Q: The target is a DUF1877 domain-containing protein from Micromonosporaceae: MAVGVLLRRVTPAEVSRGIGHLEEGFEATMDDDVFEAQAADGILCSLGRDWLFVQLALTGELHDGGGPEDLVVFGGQMLGQVGPTDRDVVIVLPPDGVAAAAEYLRGVDPTASLSRHRAALAGRTGGLLPDTFLAGIKDYLESLRRFYAAAAEAGDAVAKRTYS

The starting nanobody, numbered sequentially, is: QVQLVESGGGLVQAGDSLRLACAASGITFSTYAIGWFRQAPGKEREYIARIIPLLDLTYYADSVKGRYTISRDNAKNTAYLQMNSLKPEDTANYYCAARNKVLESTDPEEYDYWGQGTQVTVSS

Computed backbone of the complex, before any changes:
């Protein structure tokens, strides 16, 4: 039903090698040690199925309004299907989009964002917003800020892999 | 080469139904967001419906909500727009468009590929 989302920093050279090469990078993270090392190094950021709440926390919408806030979760160009289902796709956000997303996230106050979009979040949870749920979203937003800042500093693109 | 081809338009009377089809080649509809727009004479192109297969979401403009249904057939690589309870104000050239991004947009400039359109004329 819902897809999960995994984000990974990639160089422009890796992007140029094509969707198969990018998928090999994601497949390598199926090894827990690789996953943990890349997450610790700021190369990998996992949203799992919580991407929905992250998107709503940032924008209040599931629509692309054309601004940098919409680049964070699903921004970029879909390259195509890589897995057994049409829910297994790779998306690439090029370096200029990464820089725009990073600049946007630098200015985000997670507490203010959650407050601003409380109604949209509550609409997806049946009205309940426990403190632990909100703290989890805040943790995702802080992780995304660090991830995008590191990617932008390196001049990297961000590849995104959906899965079911 | 990406190509979108609309069909199913025609002349009908108020209250009738029509089913439009948008056949795609060069892209896979199961992955790409598909939108329907329409343009009446002398008017700007109007967003009417979207399907975002990756997220299992559909959206409708208020002007058509409850009367139109968007769907797709992955085996035929085709999207459909079922239009019921048609009104003279629904008279327009109808376009399908495809967007190589996950989230939908109501801005026509955000769509990469467009069909040539199919005319729907609803007489009173």
């Amino acid at each position: 039903m819902a897809v999960g989302v995994l984000l990974r920093r990639v160089t422009p050279a890796e992007v140029s090698r094509g969707i198969g090469h990018l998928e090999e990078g994601f497949e390598a993270t199926m090894d827990d040690d690789v996953f943990e090392a890349q997450a610790a190094d700021g190369i990998l950021c996992s949203l799992g199925r919580d991407w929905l709440f992250v998107q709503l926390a940032l924008t209040g919408e599931l629509h692309d309004g054309g601004g940098p806030e919409d680049l964070v979760v699903f921004g970029g160009q879909m390259l195509g299907q890589v897995g057994p289902t049409d829910r297994d796709v790779v998306i690439v956000l090029p370096p200029d989009g990464v820089a725009a997303a990073a600049e946007y996230l630098r200015g985000v106050d997670p507490t203010a964002s959650l407050s601003r979009h409380r109604a949209a979040l509550a609409g997806r949870t049946g009205g309940l917003l426990p403190d632990t749920f909100l703290a989890g979203i805040k943790d995702y937003l802080e992780s995304l800020r660090r991830f995008y800042a590191a990617a932008a500093e390196a001049g990297d693109a961000v590849a995104k892999r959906t899965y079911s | 080469q990406v190509q979108l081809v609309e069909s199913g338009g025609g002349l009908v009377q108020a209250g009738d139904s029509l089913r439009l089809a948008c056949a795609a080649s060069g892209i896979t509809f199961s992955t790409y967001a598909i939108g329907w727009f329409r343009q009446a004479p002398g008017k700007e192109r109007e967003y009417i419906a979207r399907i975002i297969p990756l997220l299992d979401l559909t959206y409708y403009a208020d002007s058509v909500k409850g009367r139109y249904t968007i769907s797709r057939d992955n085996a035929k690589n085709t999207a459909y727009l079922q239009m019921n309870s048609l009104k003279p104000e629904d008279t327009a050239n109808y376009y399908c468009a495809a967007r190589n991004k996950v989230l939908e947009s109501t801005d026509p400039e955000e769509y990469d590929y467009w069909g040539q359109g199919t005319q729907v004329t609803v007489s009173s």

A: Every structure here, and every gain, loss or neutral effect, is computed rather than measured.

Q: Trial 1 makes P53->R and Y59->W in the nanobody's CDR2. P53 grazes target R87, and Y59 rests on target H63. What happens?

A: The pair is predicted to be beneficial and becomes the baseline. R53 forms a salt bridge with target D86 and a backbone hydrogen bond to R87, while W59 makes no lasting contact. The charge pairing is the likelier cause, though neither mutation is tested alone.

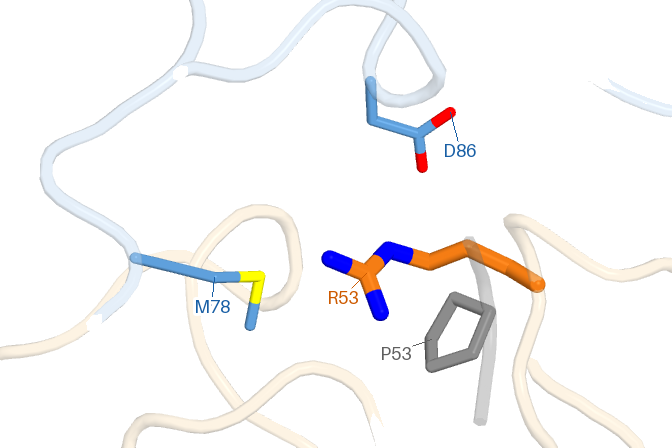
P53->R near target M78 and D86, with the old side chain gray, the new one orange and target residues blue. In every panel, a dashed line is a polar contact in that particular model; the text follows the consensus of the predictions, so the two can differ.

Q: Trial 2 combines R53->L with L103->T. R53 pairs with target D86, while L103, in CDR3, lies against target L62, H63, D64 and F74.

A: This is predicted to be very harmful, and no reliable binding mode emerges. Losing the charge, the hydrophobic bulk or both could be responsible.

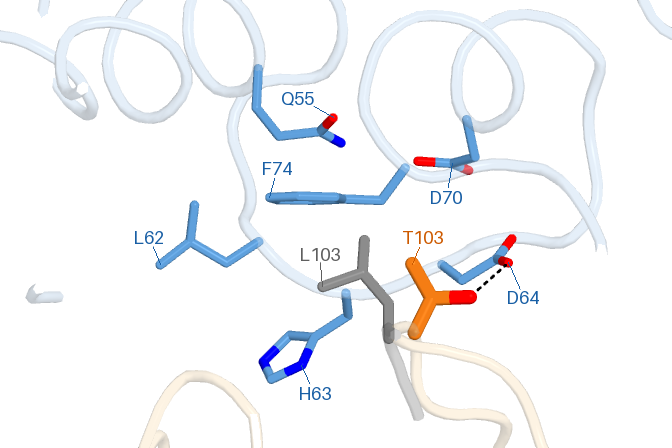
L103->T among target L62, H63, D64 and F74.

Q: Trial 3 is L55->F, at a CDR2 leucine touching target W51. How does it fare?

A: It is predicted to be deleterious. F55 still meets W51, so the contacts leave the loss unexplained.

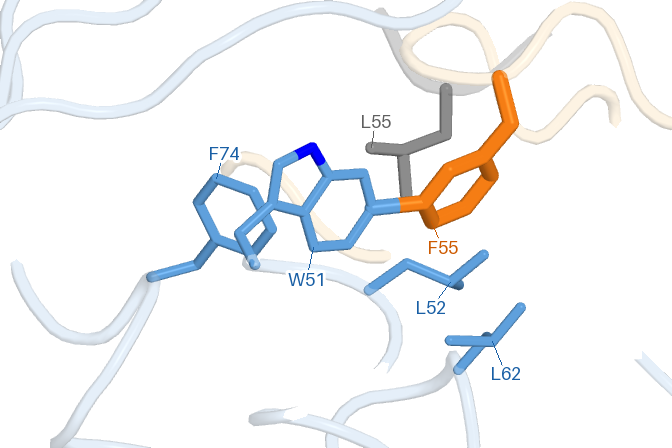
L55->F beside target W51 and F74.

Q: Trial 4 makes D56->S and L103->F. D56 brushes target M1 and R87; L103 covers the patch around target H63 and F74.

A: The prediction is that they are harmful. S56 hydrogen-bonds to R87 and F103 extends to target W51 and Q55, but binder S30 leaves target D86 and binder R53 loses its backbone bond. A larger footprint may not repay those losses.

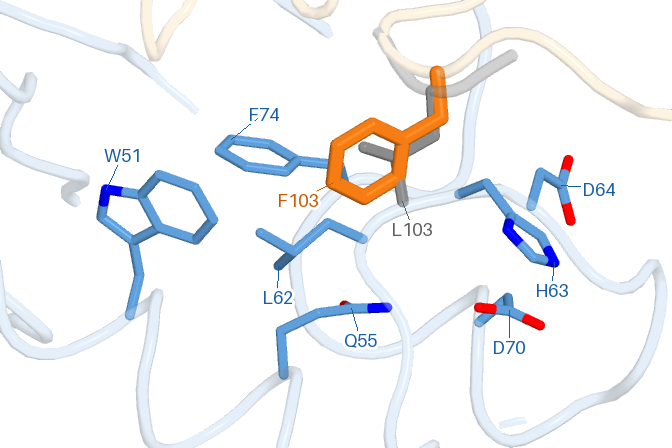
L103->F near target W51, Q55, H63 and F74.

Q: What about R53->Y with R99->K in trial 5? The arginines form salt bridges with target D86 and D64, respectively.

A: Together they are predicted to be strongly deleterious, leaving the binder's placement uncertain. Tyrosine cannot supply the charge, and lysine may not reproduce arginine's geometry.

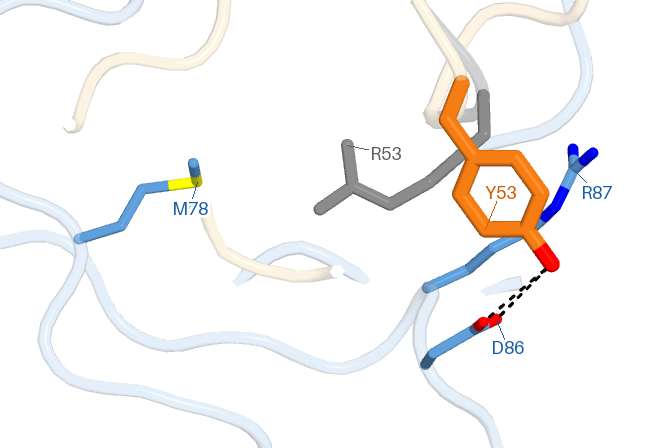
R53->Y near target D86 and R87.

Q: Trial 6 tries L54->P and N100->R. L54 leans on target R87, and N100 hydrogen-bonds to the backbone of target M78.

A: A severely harmful effect is predicted, with no trustworthy model of the complex. Proline could distort CDR2, or arginine could be too long for the asparagine's place.

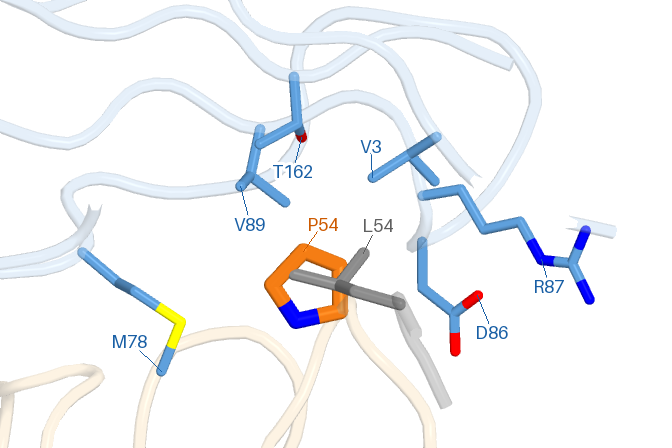
L54->P near target R87, V89 and T162.

Q: Trial 7 is T31->P, in CDR1, where the threonine sits against target G80.

A: It is predicted to be neutral and is not kept. P31 only skims target M78 and V89, while binder L54 gains contact with V89 and target T162, perhaps in compensation.

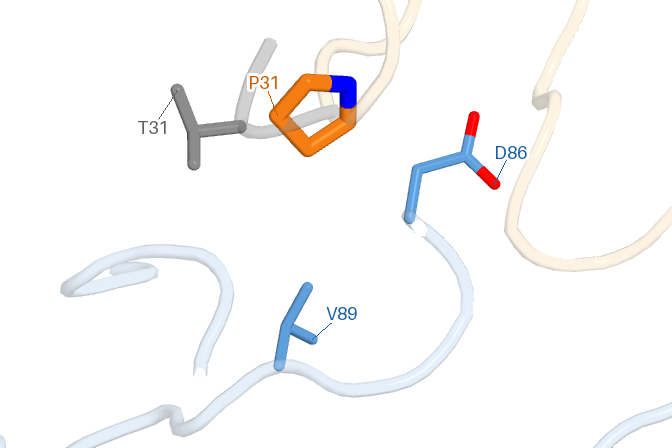
T31->P near target D86 and V89, with the old binder laid onto the new pose.

Q: Trial 8 makes R99->D and E104->Y in CDR3. R99 has a salt bridge to target D64, and E104 bonds to it backbone to backbone.

A: These are predicted to be deleterious. Y104 lies against target H63 and D64 without the backbone bond, and D99 falls out of contact. An acid is probably a poor partner for D64.

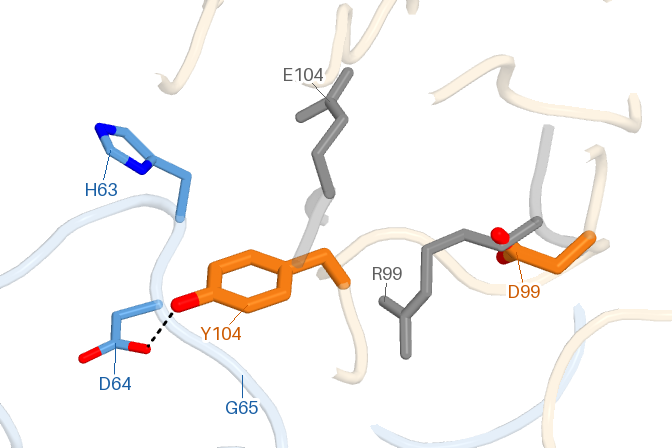
E104->Y and R99->D near target H63 and D64.

Q: And K101->E with T106->D in trial 9? These CDR3 residues touch target G76 and H63, respectively.

A: The combination is predicted to be harmful. E101 stays on G76, but both new acids lie near target D64, which suggests charge repulsion.

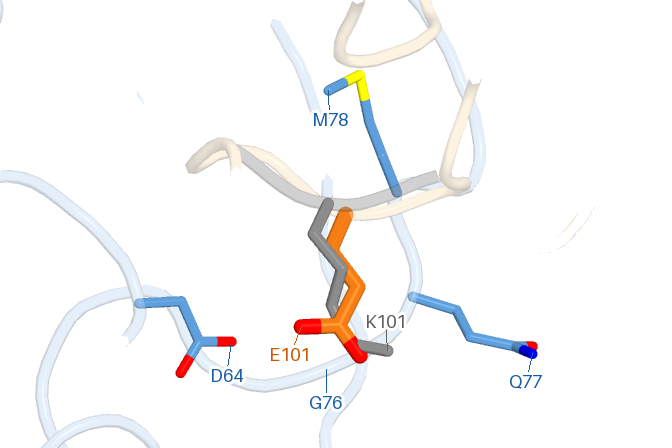
K101->E near target D64 and G76.

Q: Trial 10 pairs R53->S with V102->Y. R53 holds target D86, and V102 nestles among target F74, M78 and I91.

A: The predicted effect is strongly deleterious. Y102 also reaches target V89 and T162, but S53 loses the salt bridge. Every replacement of R53 has fared very badly, suggesting that its charge matters, although each came with another mutation.

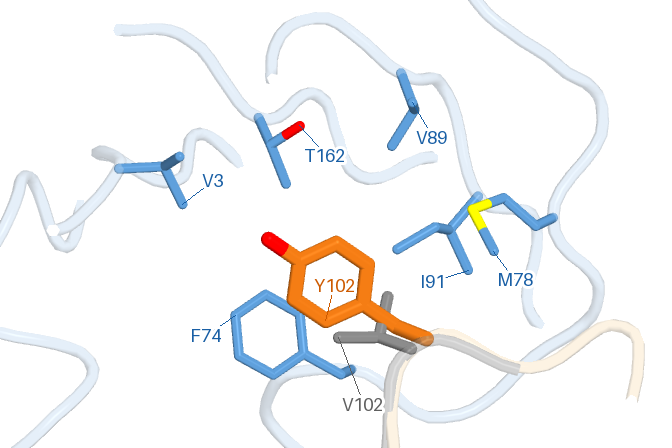
V102->Y among target F74, M78, V89 and I91.

Q: Trial 11 makes S30->Q and V102->P. S30 touches target D86, and V102 occupies the hydrophobic patch at target F74, M78 and I91.

A: They are predicted to be harmful. Q30 switches to a hydrogen bond with target Q81, and P102 keeps the valine's partners. Leaving D86 or constraining CDR3 might explain the cost.

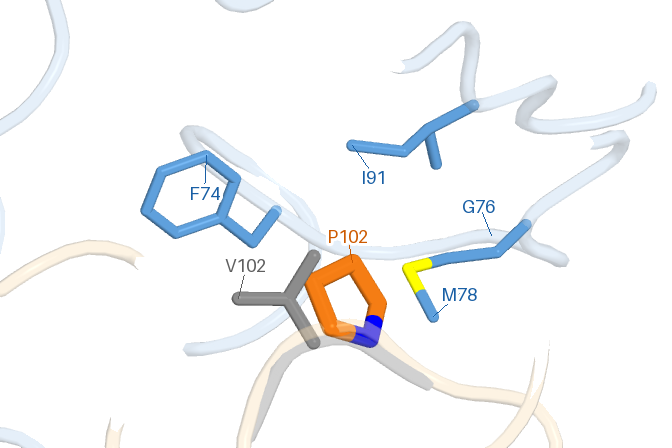
V102->P among target F74, M78 and I91.

Q: Trial 12 brings T31->S, at target G80, and V102->I, in that same hydrophobic patch. What follows?

A: This pair is predicted to be helpful and becomes the baseline. S31 only brushes the target from M78 to Q81, and I102 retains the valine's partners. Binder R53 and L55 gain contact with target R87 and L52, but other contacts disappear, so the cause is unclear.

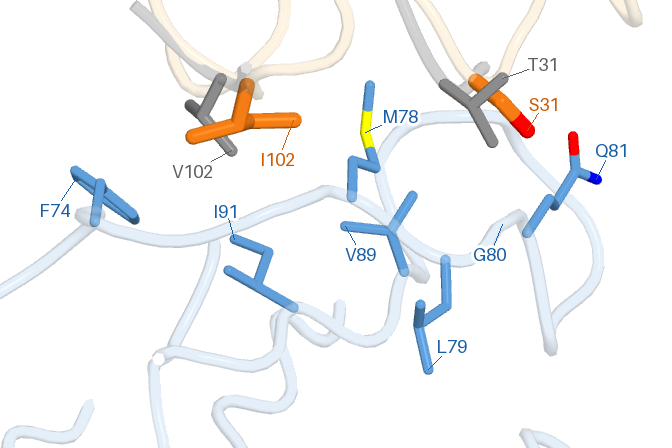
V102->I and T31->S near target F74, M78, G80 and I91.

Q: Trial 13 is E104->D. The glutamate shares a backbone hydrogen bond with target D64.

A: Shortening it is predicted to be beneficial, and D104 joins the baseline. It keeps that bond and also rests against target H63, hydrogen-bonding to it. The shorter side chain probably positions its carboxylate better for the histidine.

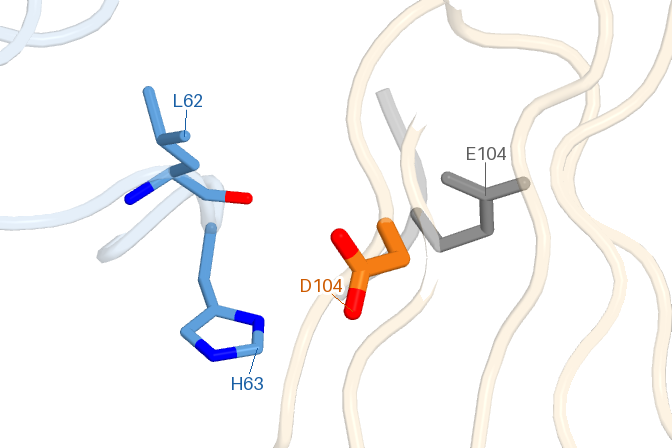
E104->D beside target L62 and H63.

Q: Trial 14 makes D56->Y and D104->V. D56 now has a salt bridge to target R87 and bonds to the backbone of target M1 and A2; D104 engages target H63 and D64.

A: The result is predicted to be very harmful. Y56 touches M1 and R87 without those polar bonds, and V104 keeps only the backbone bond to D64. Bulk apparently cannot replace these carboxylates.

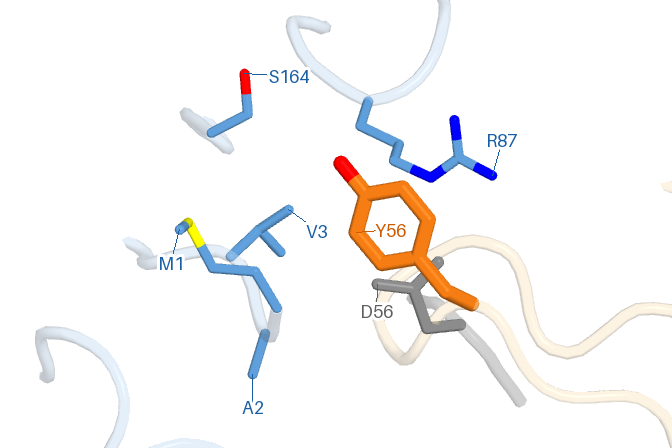
D56->Y near target M1, A2 and R87.

Q: How does trial 15 fare, with R50->N and D104->S? R50, in CDR2, hydrogen-bonds to the backbone of target L62, and D104 to target H63.

A: It is predicted to be highly deleterious. N50 makes no persistent contact, and S104 loses H63 while keeping its backbone bond. Both may be too short, and their effects cannot be separated.

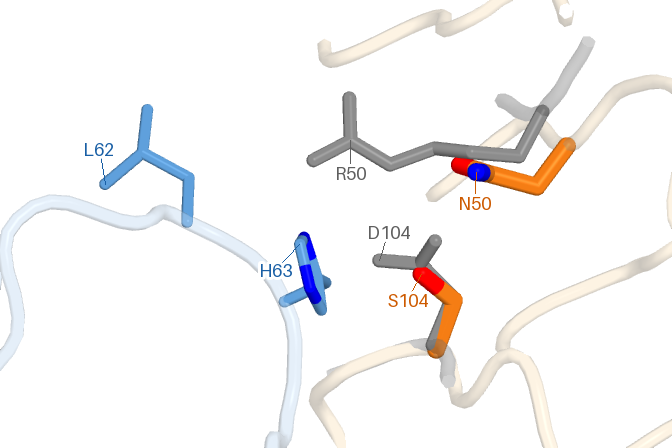
D104->S and R50->N near target L62 and H63.

Q: Trial 16 makes S31->I and I102->V. S31 grazes target M78, while I102 contacts target F74, M78 and I91.

A: These mutations are predicted to be helpful, and both enter the baseline. V102 keeps the same partners, whereas I31 settles against target G80, D86 and V89. Fuller packing at position 31 is the plausible source, though it is not isolated.

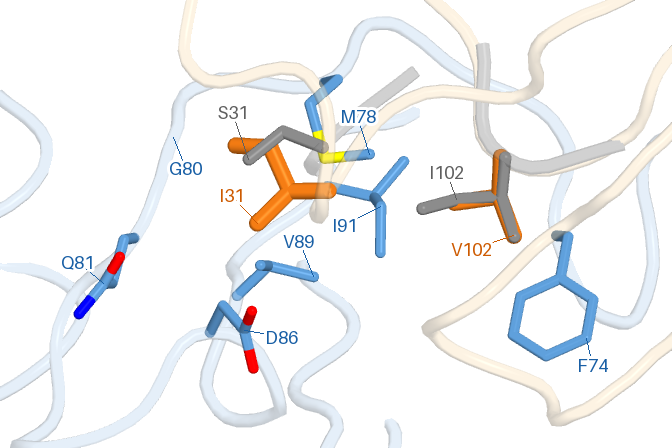
I102->V and S31->I near target F74, M78, G80, D86 and V89.

Q: Trial 17 is K101->R. The lysine lightly touches target D64, G76, Q77 and M78.

A: The swap is predicted to be harmless, without benefit, so the lysine stays. R101 lies along G76 and Q77 and bonds to the G76 backbone, but binder D56 loses its bond to target M1, possibly offsetting the gain.

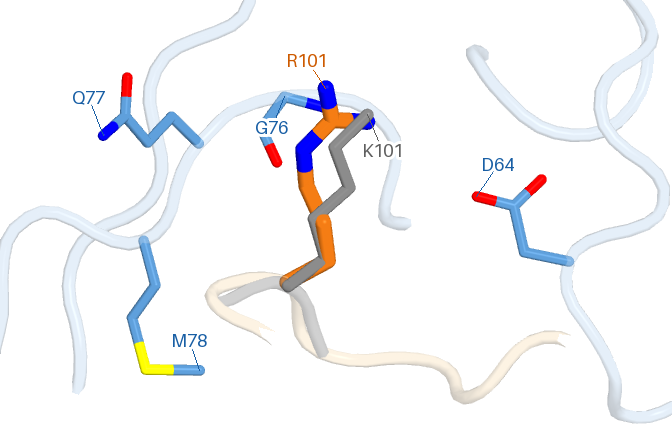
K101->R near target D64, G76 and Q77.

Q: Trial 18 combines L55->F and L57->V in CDR2. L55 contacts target W51 and F74, and L57 contacts target L62.

A: They are predicted to be deleterious. F55 adds target M1 and V3, but V57 nearly loses L62, and binder D56 loses its bond to M1. Phenylalanine also hurt alone, so it may simply fit less well than leucine.

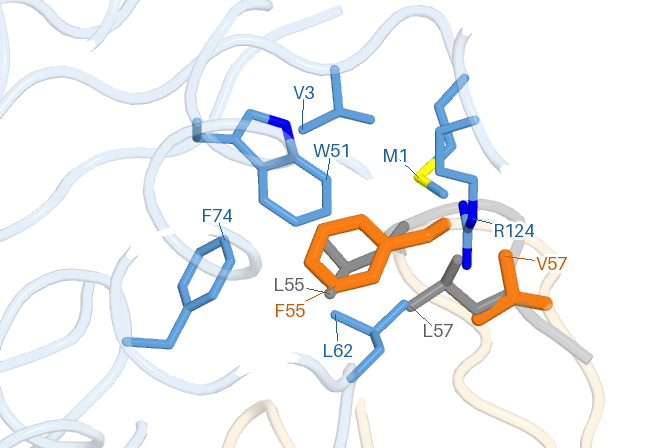
L55->F and L57->V near target M1, W51, L62 and F74.

Q: Which design is best overall?

A: The trial 16 design, carrying T31->I, P53->R, Y59->W and E104->D, is predicted to be far better than the start, with a confidently modelled interface.

Its sequence is: QVQLVESGGGLVQAGDSLRLACAASGITFSIYAIGWFRQAPGKEREYIARIIRLLDLTWYADSVKGRYTISRDNAKNTAYLQMNSLKPEDTANYYCAARNKVLDSTDPEEYDYWGQGTQVTVSS

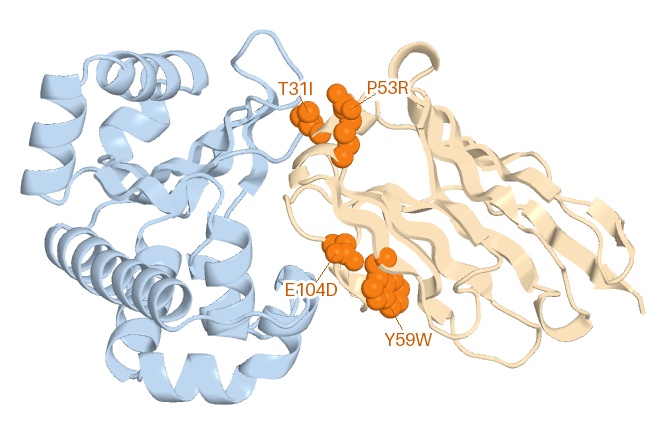
The final complex, with the target pale blue, the binder pale orange and side chains that differ from the start as orange spheres.

Q: What does this target want from a binder?

A: The predictions favor matched charges around a hydrophobic center. Binder R53 and R99 pair with target D86 and D64, and binder D56 with target R87. Binder D104 bonds to target H63 and the D64 backbone, and binder R50 reaches the backbone of target L62. Of these, only D104 is supported by a single mutation.

Aliphatic side chains suit the rest: binder I31 at target G80 and V89, L54 at V89 and T162, L55 at W51 and F74, L57 at L62, and L103 at F74. Valine or isoleucine serves at binder position 102, against target F74, M78 and I91, and lysine or arginine at 101.

The predictions disfavor phenylalanine at binder position 55 and, on evidence from paired mutations, removing the charged anchors, adding acids at 99, 101 or 106 near target D64, proline at 54 or 102, and aromatics at 102 or 103, even when they touch more of the target.